User: A single histidine sits among the mostly greasy side chains on the strands of this site. The target is a BrnT family toxin, possibly just one domain of it, and the binder is a nanobody.

Target: MSHLTFDWDPRKDASNRKKHDVSFNEAKTAFTDEFGRLIADPDHSTDEDRFILLGTSIHSRLLVVCHCVRDGETIRIISARKADKQERKTYEGYRYA

Starting nanobody: DVQLVESGGGSVQAGGSLRLSCAASGRTFSINAMAWFRQAPGKEREFVVAIWLLYRITSYADSVKGRFTISVDNAKDTVYLQMNSLKPEDTAVYYCAATPRLNPYSDRMDYWGLGTQVTVSS

Co-folded model of the target and the binder:
Amino acid sequence: MSHLTFDWDPRKDASNRKKHDVSFNEAKTAFTDEFGRLIADPDHSTDEDRFILLGTSIHSRLLVVCHCVRDGETIRIISARKADKQERKTYEGYRYA
Amino acid sequence: DVQLVESGGGSVQAGGSLRLSCAASGRTFSINAMAWFRQAPGKEREFVVAIWLLYRITSYADSVKGRFTISVDNAKDTVYLQMNSLKPEDTAVYYCAATPRLNPYSDRMDYWGLGTQVTVSS
Repeated sequence: MSHLTFDWDPRKDASNRKKHDVSFNEAKTAFTDEFGRLIADPDHSTDEDRFILLGTSIHSRLLVVCHCVRDGETIRIISARKADKQERKTYEGYRYA
Repeated sequence: DVQLVESGGGSVQAGGSLRLSCAASGRTFSINAMAWFRQAPGKEREFVVAIWLLYRITSYADSVKGRFTISVDNAKDTVYLQMNSLKPEDTAVYYCAATPRLNPYSDRMDYWGLGTQVTVSS
């Protein structure tokens, strides 16, 4: 079985670290959260399908990770931030449902 | 928990076709990828194909590329394996498997069906 591959724009990673205190290397780790919830993001769908992952990183932070699929095989990370209170409630409801 | 039930197995002559189904029930919202594996008598279980459900990313073993096609219904509760141009070497028990992990580093799957027999005769 194949595993997913990831890429990102290094300038966006740097900006995201400054703005949100989350690196894309940390955001990538949220994709291993077995309780993570993956949602299609229609509000930002212009020329590519975007997705939201609500998942816990290896640093035990619940993150909201915006990403898309490139070339049918690579996950491009676009942005990442810590979840807010409502998003955490949603995650906890999903995990314990 | 998640339960997986395979169907569609049977006997067919070489060159024929079969379509396998795997119906998932239970906590199916937690599943992010599904796969088919197969095991012939006296051989190790081997990977056939996987699909990441929401992304629609697919991955096929080289031995089945161009002959097998995985698909998913709109509800993503059922995956199908269309097997064309079947060969005697495709004879095996076919297992459906599922995992909640988007980025697994191994072929370890979390949920397994009981399997469905496919027999391809010369």

How do they meet?

Advisor: That histidine is the target's His67, and the nanobody's Tyr55, in CDR2, hydrogen-bonds to it. In CDR3, Leu102 rests against the target's Phe31 and Leu38, while several nanobody residues touch the target's N-terminus. Numbering runs sequentially along each chain and follows no antibody scheme. Every structure and outcome here is computed, and none is measured.

User: The opening round changes leucine 54 to lysine in CDR2 and arginine 108 to alanine in CDR3. What happens?

Advisor: The pair scores above the start and becomes the running best. Leu54 touches the target's Leu38, Ile39 and Phe51, whereas lysine keeps only Leu38. Position 108 has no lasting contact either way. Elsewhere, the nanobody's Trp52 trades the target's Met1 for His3. The contacts don't explain the gain, and neither edit can be credited alone.

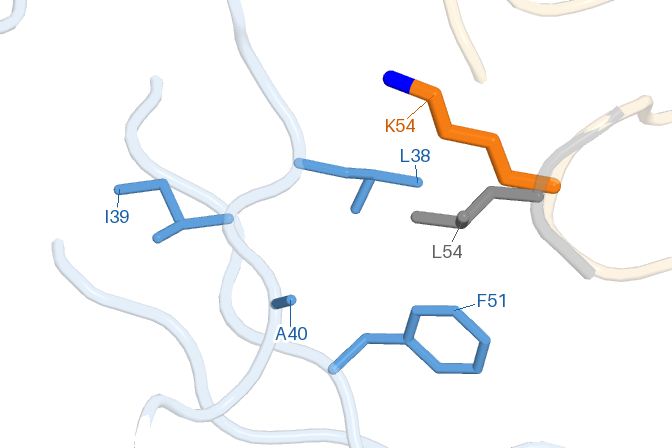
Leucine 54 to lysine, with the old side chain gray, the new one orange, and the target's Leu38, Ile39, Ala40 and Phe51 blue. The close-ups each come from a single predicted structure, whose polar contacts are dashed; the text counts only contacts that most of the models share.

User: What about tyrosine 55 to tryptophan with leucine 102 to phenylalanine?

Advisor: That scores far below the running best, in a different pose. Tryptophan gives up tyrosine's hydrogen bond to the target's His67 and its contacts with Val69 and Ile75, lying toward Ile39 and Ala40 instead. Phe102 leaves the target's Phe31 for Arg37 and Tyr94. The larger rings may not fit the original arrangement.

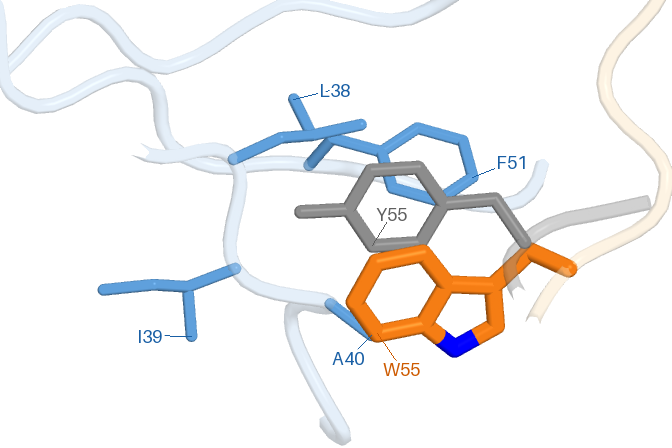
Tyrosine 55 to tryptophan, with the target's Leu38, Ile39, Ala40 and Phe51.

User: And arginine 27 to tryptophan in CDR1, plus asparagine 103 to phenylalanine in CDR3?

Advisor: The result falls far below the running best. Arg27 hydrogen-bonds to the backbone of the target's Ala97, while tryptophan finds no stable partner. Phe103 still touches the target's Leu4 and Phe31 but lacks asparagine's hydrogen bonds to their backbones. Losing those polar links is a plausible cost, at either position.

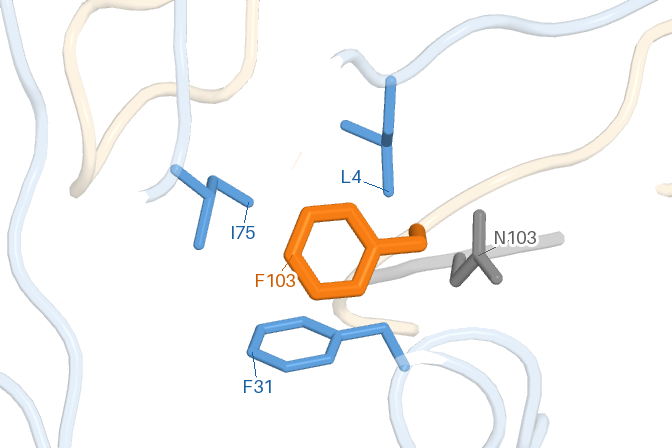
Asparagine 103 to phenylalanine, near the target's Leu4, Phe31 and Ile75.

User: How does tyrosine 105 to phenylalanine fare, in CDR3?

Advisor: It scores about level with the running best and is not kept. Both rings lie against the target's Thr32, so the hydroxyl seems dispensable in this pose.

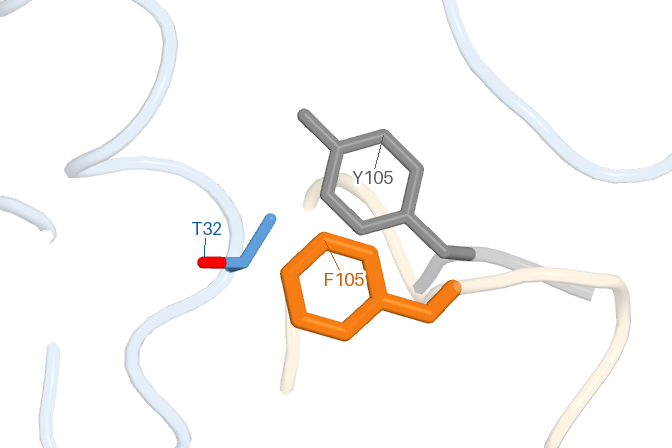
Tyrosine 105 to phenylalanine, beside the target's Thr32.

User: Suppose we change lysine 54 to valine and leucine 102 to lysine?

Advisor: The design scores far below the running best, and its pose moves. Val54 adds contact with the target's Phe51. Lys102 retains the target's Phe31 and Leu38, reaches Leu53 and hydrogen-bonds to the Gly36 backbone. Despite those additions, a charge among greasy residues may be costly, though the valine could also be responsible.

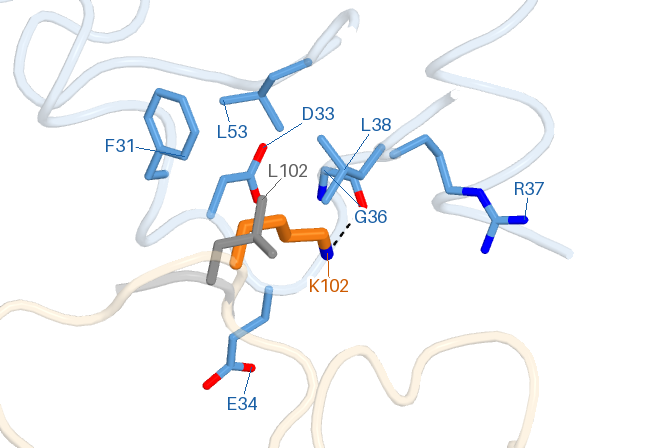
Leucine 102 to lysine, among the target's Phe31, Gly36, Leu38 and Leu53.

User: What does tyrosine 55 to leucine do by itself?

Advisor: It scores far below the running best, and the nanobody can no longer be placed reliably. Tyrosine fits among the target's Leu38, Phe51, Val69 and Ile75 while bonding to His67. Leucine is greasy too, but shorter and without a hydroxyl, which suggests this hollow needs the ring's reach, its polar tip or both.

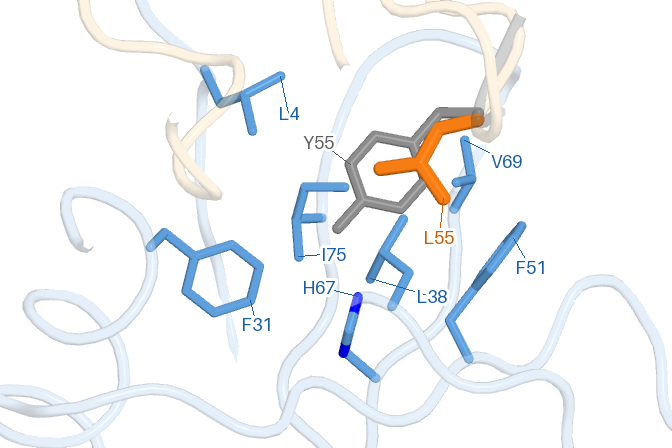
Tyrosine 55 to leucine, overlaid on the earlier pose with the target's Phe51, His67, Val69 and Ile75.

User: Next is arginine 101 to serine, in CDR3.

Advisor: Serine scores above the running best and is carried forward. Arginine forms a salt bridge with the target's Glu34 and a hydrogen bond to the Thr32 backbone; serine simply touches Glu34. The pose shifts, bringing the nanobody's Asn32 onto the target's Leu38, Pro100 onto Arg37 and Ile57 onto Leu4. An exposed salt bridge can be worth little, and the smaller residue may let the loops settle more favorably.

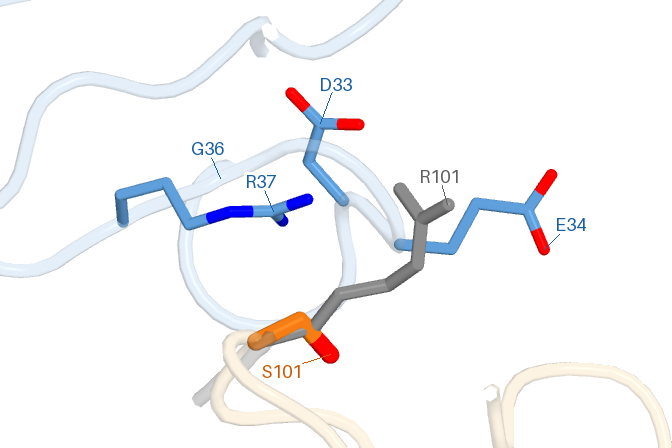
Arginine 101 to serine, by the target's Asp33, Glu34, Gly36 and Arg37.

User: What comes of asparagine 32 to glutamate in CDR1 with proline 100 to alanine in CDR3?

Advisor: Together they score far below the new running best. Asn32 loses its hold on the target's Leu38, and Pro100 its hold on Arg37, with neither replacement making a lasting contact. The pose moves, and the nanobody's Lys54 also leaves Leu38. Either the added charge or a looser loop could be the cause.

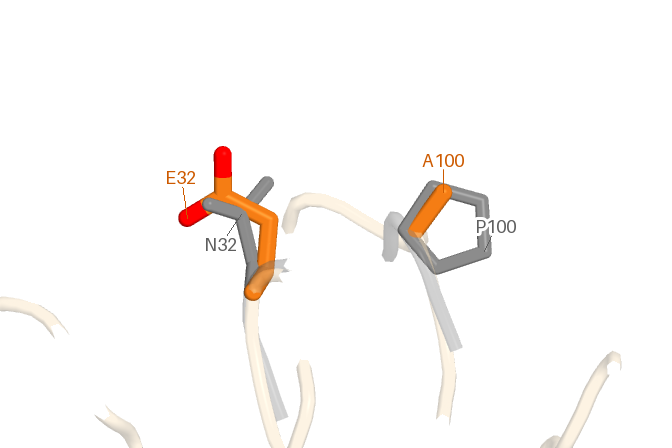
Proline 100 to alanine and asparagine 32 to glutamate, with no target residue near enough to draw.

User: How about leucine 102 to methionine?

Advisor: Even this mild edit scores far below the running best. Leucine touches both Phe31 and Leu38 on the target, and methionine keeps only Leu38. Leucine's branched shape probably fills that space better than a flexible, unbranched chain.

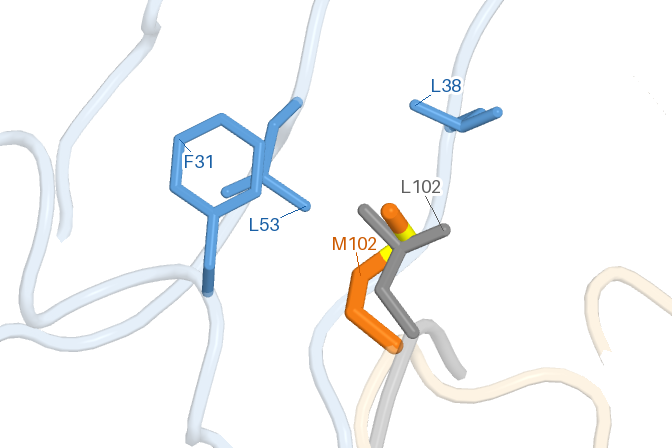
Leucine 102 to methionine, with the target's Phe31, Leu38 and Leu53.

User: And tyrosine 105 to leucine with aspartate 107 to tyrosine, both in CDR3?

Advisor: They score far below the running best and yield no dependable pose. In the running best, Tyr105 now lies against the target's His3 and hydrogen-bonds to it, while Asp107 only grazes Glu34. Removing the ring at 105 may matter, but so may adding bulk at 107.

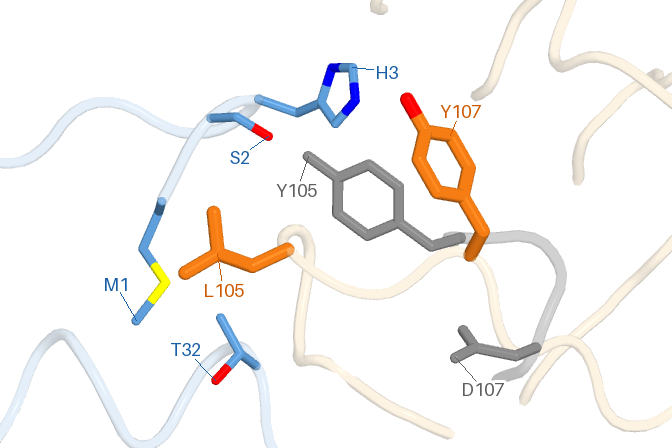
Tyrosine 105 to leucine and aspartate 107 to tyrosine, overlaid on the earlier pose near the target's Met1, Ser2, His3 and Thr32.

User: What happens with proline 100 to aspartate?

Advisor: It lands far below the running best. Aspartate could in principle pair with the target's Arg37, which proline touches, but it makes no persistent contact. The pose shifts, and the nanobody's Asn32, Ser101 and Leu102 each lose a partner. Proline's rigidity may be what positions the loop.

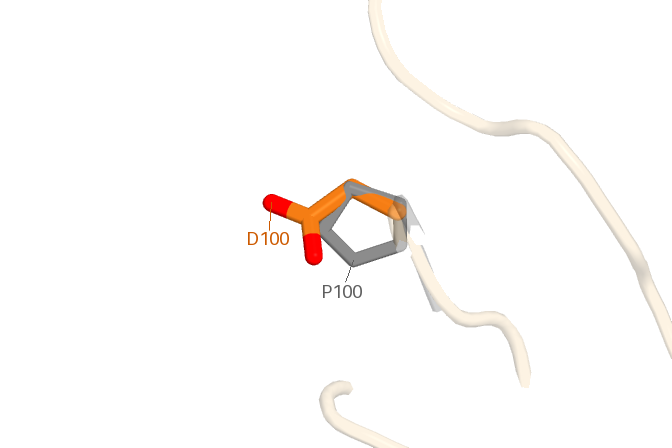
Proline 100 to aspartate, with no target residue within drawing range.

User: And proline 100 to threonine?

Advisor: Threonine also scores far below the running best. Contact with the target's Arg37 disappears, and the nanobody moves toward Met1 while slipping from Glu34. Since a neutral replacement fares poorly too, the missing proline is a likelier explanation than charge.

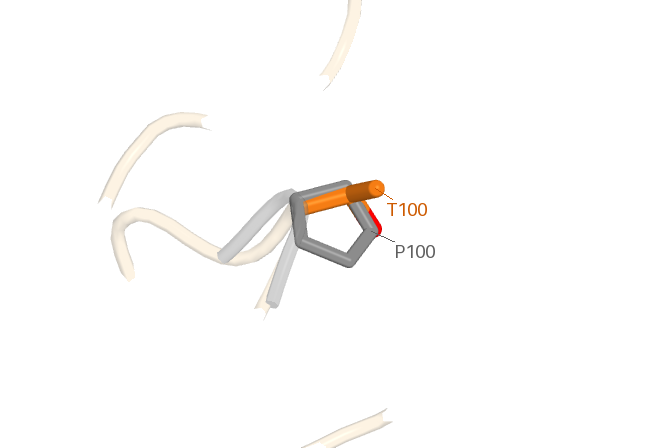
Proline 100 to threonine, with no target residue close enough to show.

User: What about leucine 102 to phenylalanine with tyrosine 105 to leucine?

Advisor: The combination scores far below the running best. Phe102 keeps the target's Phe31 and Leu38 and adds Leu4 and Leu53, but Leu105 merely brushes His3, without tyrosine's hydrogen bond. The two effects can't be separated, though extra contacts clearly don't guarantee a better prediction.

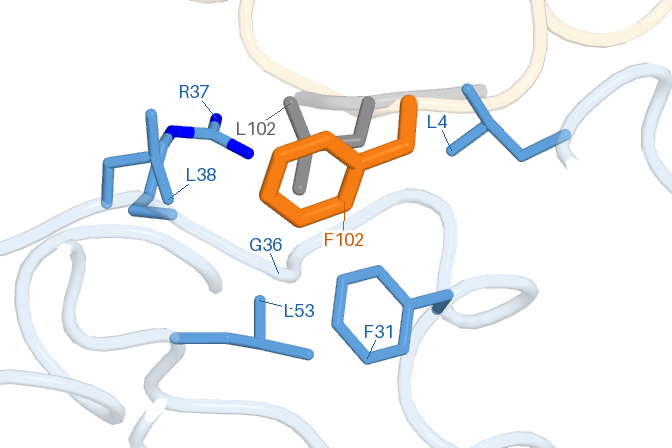
Leucine 102 to phenylalanine, among the target's Leu4, Phe31, Leu38 and Leu53.

User: How does lysine 54 to proline do?

Advisor: Proline puts the design far below the running best. It still touches the target's Leu38, but the pose shifts and the nanobody's Asn32, Ser101 and Leu102 lose Leu38, Glu34 and Phe31 respectively. A constrained backbone may bend CDR2 enough to displace the other loops.

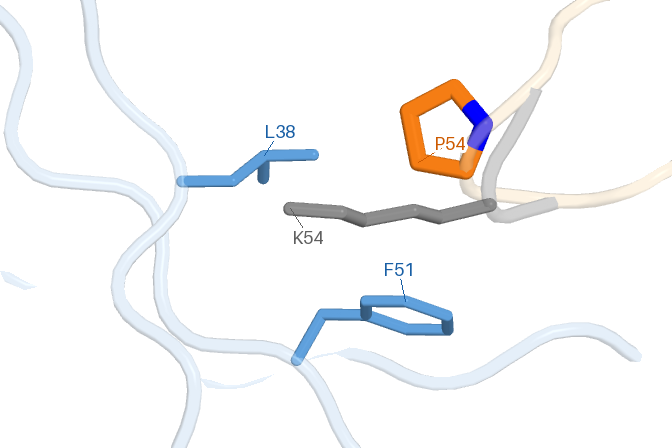
Lysine 54 to proline, next to the target's Leu38 and Phe51.

User: And serine 101 to proline?

Advisor: That scores far below the running best, with no trustworthy placement on the target. Serine sits against the target's Glu34. Proline is compact too, but it removes a backbone NH and follows directly on Pro100, which may force CDR3 into an unsuitable shape.

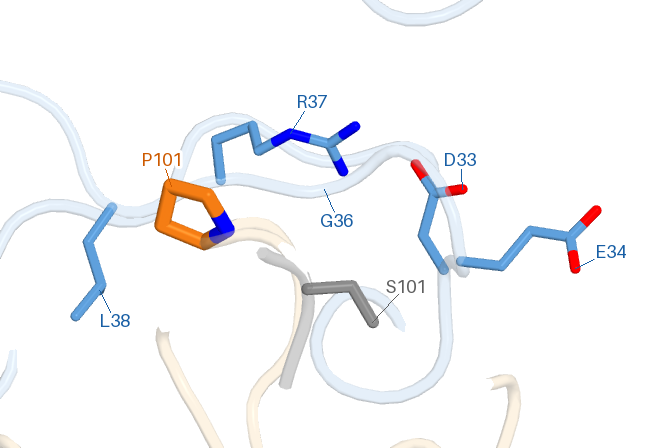
Serine 101 to proline, overlaid on the earlier pose by the target's Asp33, Glu34 and Arg37.

User: What does proline 104 to valine do, in CDR3?

Advisor: Valine scores above the running best and joins the design. Proline has no sustained contact here, whereas valine rests against the target's His3. The small branched side chain presumably adds useful packing, and a freer backbone may help as well.

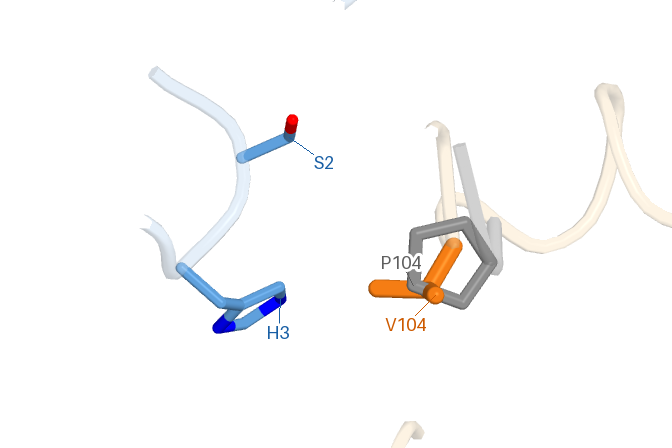
Proline 104 to valine, beside the target's Ser2 and His3.

User: How about tryptophan 52 to asparagine with serine 101 to lysine?

Advisor: This pair scores far below the updated running best. Trp52 covers the target's His3 and Leu4, while asparagine hardly reaches Leu4. Lys101 touches the target's Thr32 and Glu34 without forming a salt bridge, and the pose moves. Losing the ring and restoring a long side chain at 101 could each contribute.

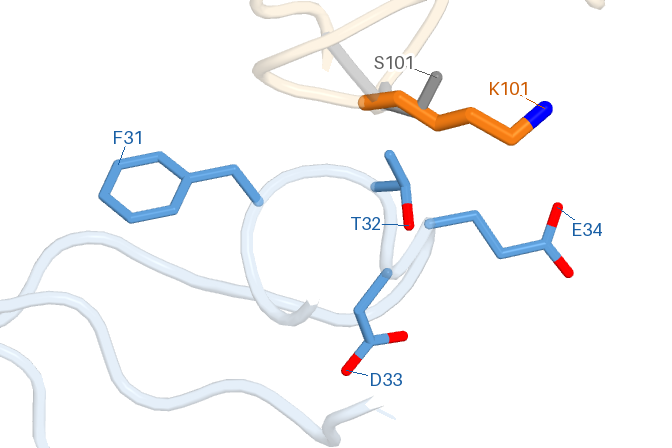
Serine 101 to lysine, near the target's Phe31, Thr32, Asp33 and Glu34.

User: And tryptophan 52 to phenylalanine with arginine 56 to lysine, both in CDR2?

Advisor: These score roughly even with the running best and are not adopted. Phenylalanine preserves the contacts with the target's His3 and Leu4, and lysine skims Gly72 just as arginine does. A smaller aromatic ring appears to be enough at 52.

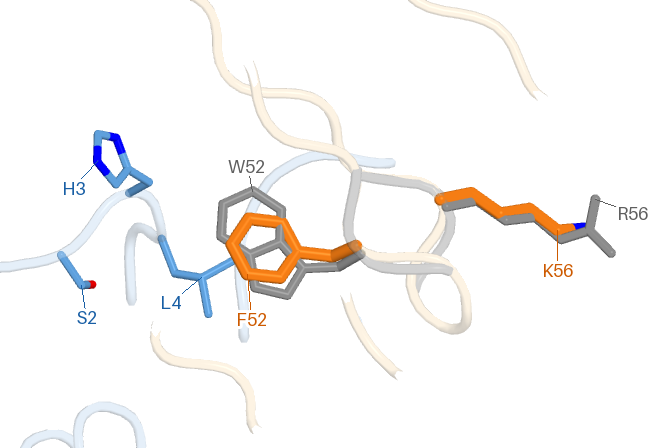
Tryptophan 52 to phenylalanine and arginine 56 to lysine, with the target's Ser2, His3 and Leu4.

User: Which design comes out best overall?

Advisor: The one carrying leucine 54 to lysine, arginine 108 to alanine, arginine 101 to serine and proline 104 to valine. It scores far above the start, and its interface is predicted with confidence.

Final nanobody: DVQLVESGGGSVQAGGSLRLSCAASGRTFSINAMAWFRQAPGKEREFVVAIWLKYRITSYADSVKGRFTISVDNAKDTVYLQMNSLKPEDTAVYYCAATPSLNVYSDAMDYWGLGTQVTVSS

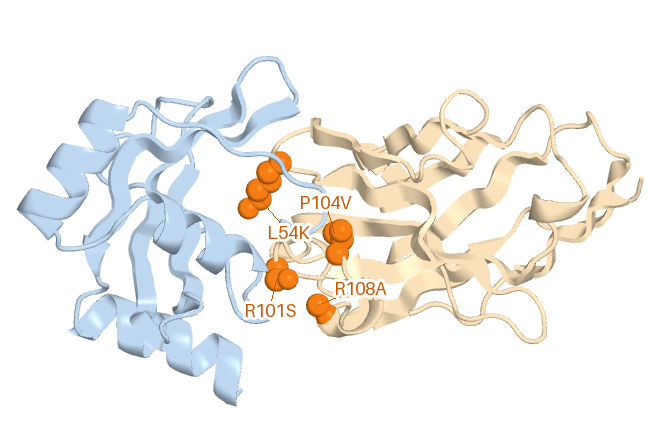
The whole final complex, with the target pale blue, the binder pale orange and the side chains that differ from the start as orange spheres.

User: So what does this target want from a binder?

Advisor: The predictions favor two anchors. One is tyrosine at nanobody position 55, filling the hollow formed by the target's Phe51, Val69 and Ile75 and bonding to His67, with the nanobody's Ile57 alongside. The other is leucine at 102, against the target's Phe31 and Leu38.

Around these, they favor proline at 100 by the target's Arg37, a small serine at 101 by Glu34, and asparagine at 103, which ends up hydrogen-bonded to the Thr32 backbone. The target's His3 and Leu4 suit an aromatic ring at 52, with valine at 104 also covering His3. Lysine at 54 and asparagine at 32 both rest on the target's Leu38, and a ring at 105 looks worth keeping, though the evidence for these three comes largely from paired edits.

The predictions weigh against replacing either anchor, even with another greasy residue, against removing Pro100, and against putting proline at 54 or 101. They also give little reason to chase charge pairs with the target's Glu34 or Arg37, where the shape of the nanobody's loop appears to matter more.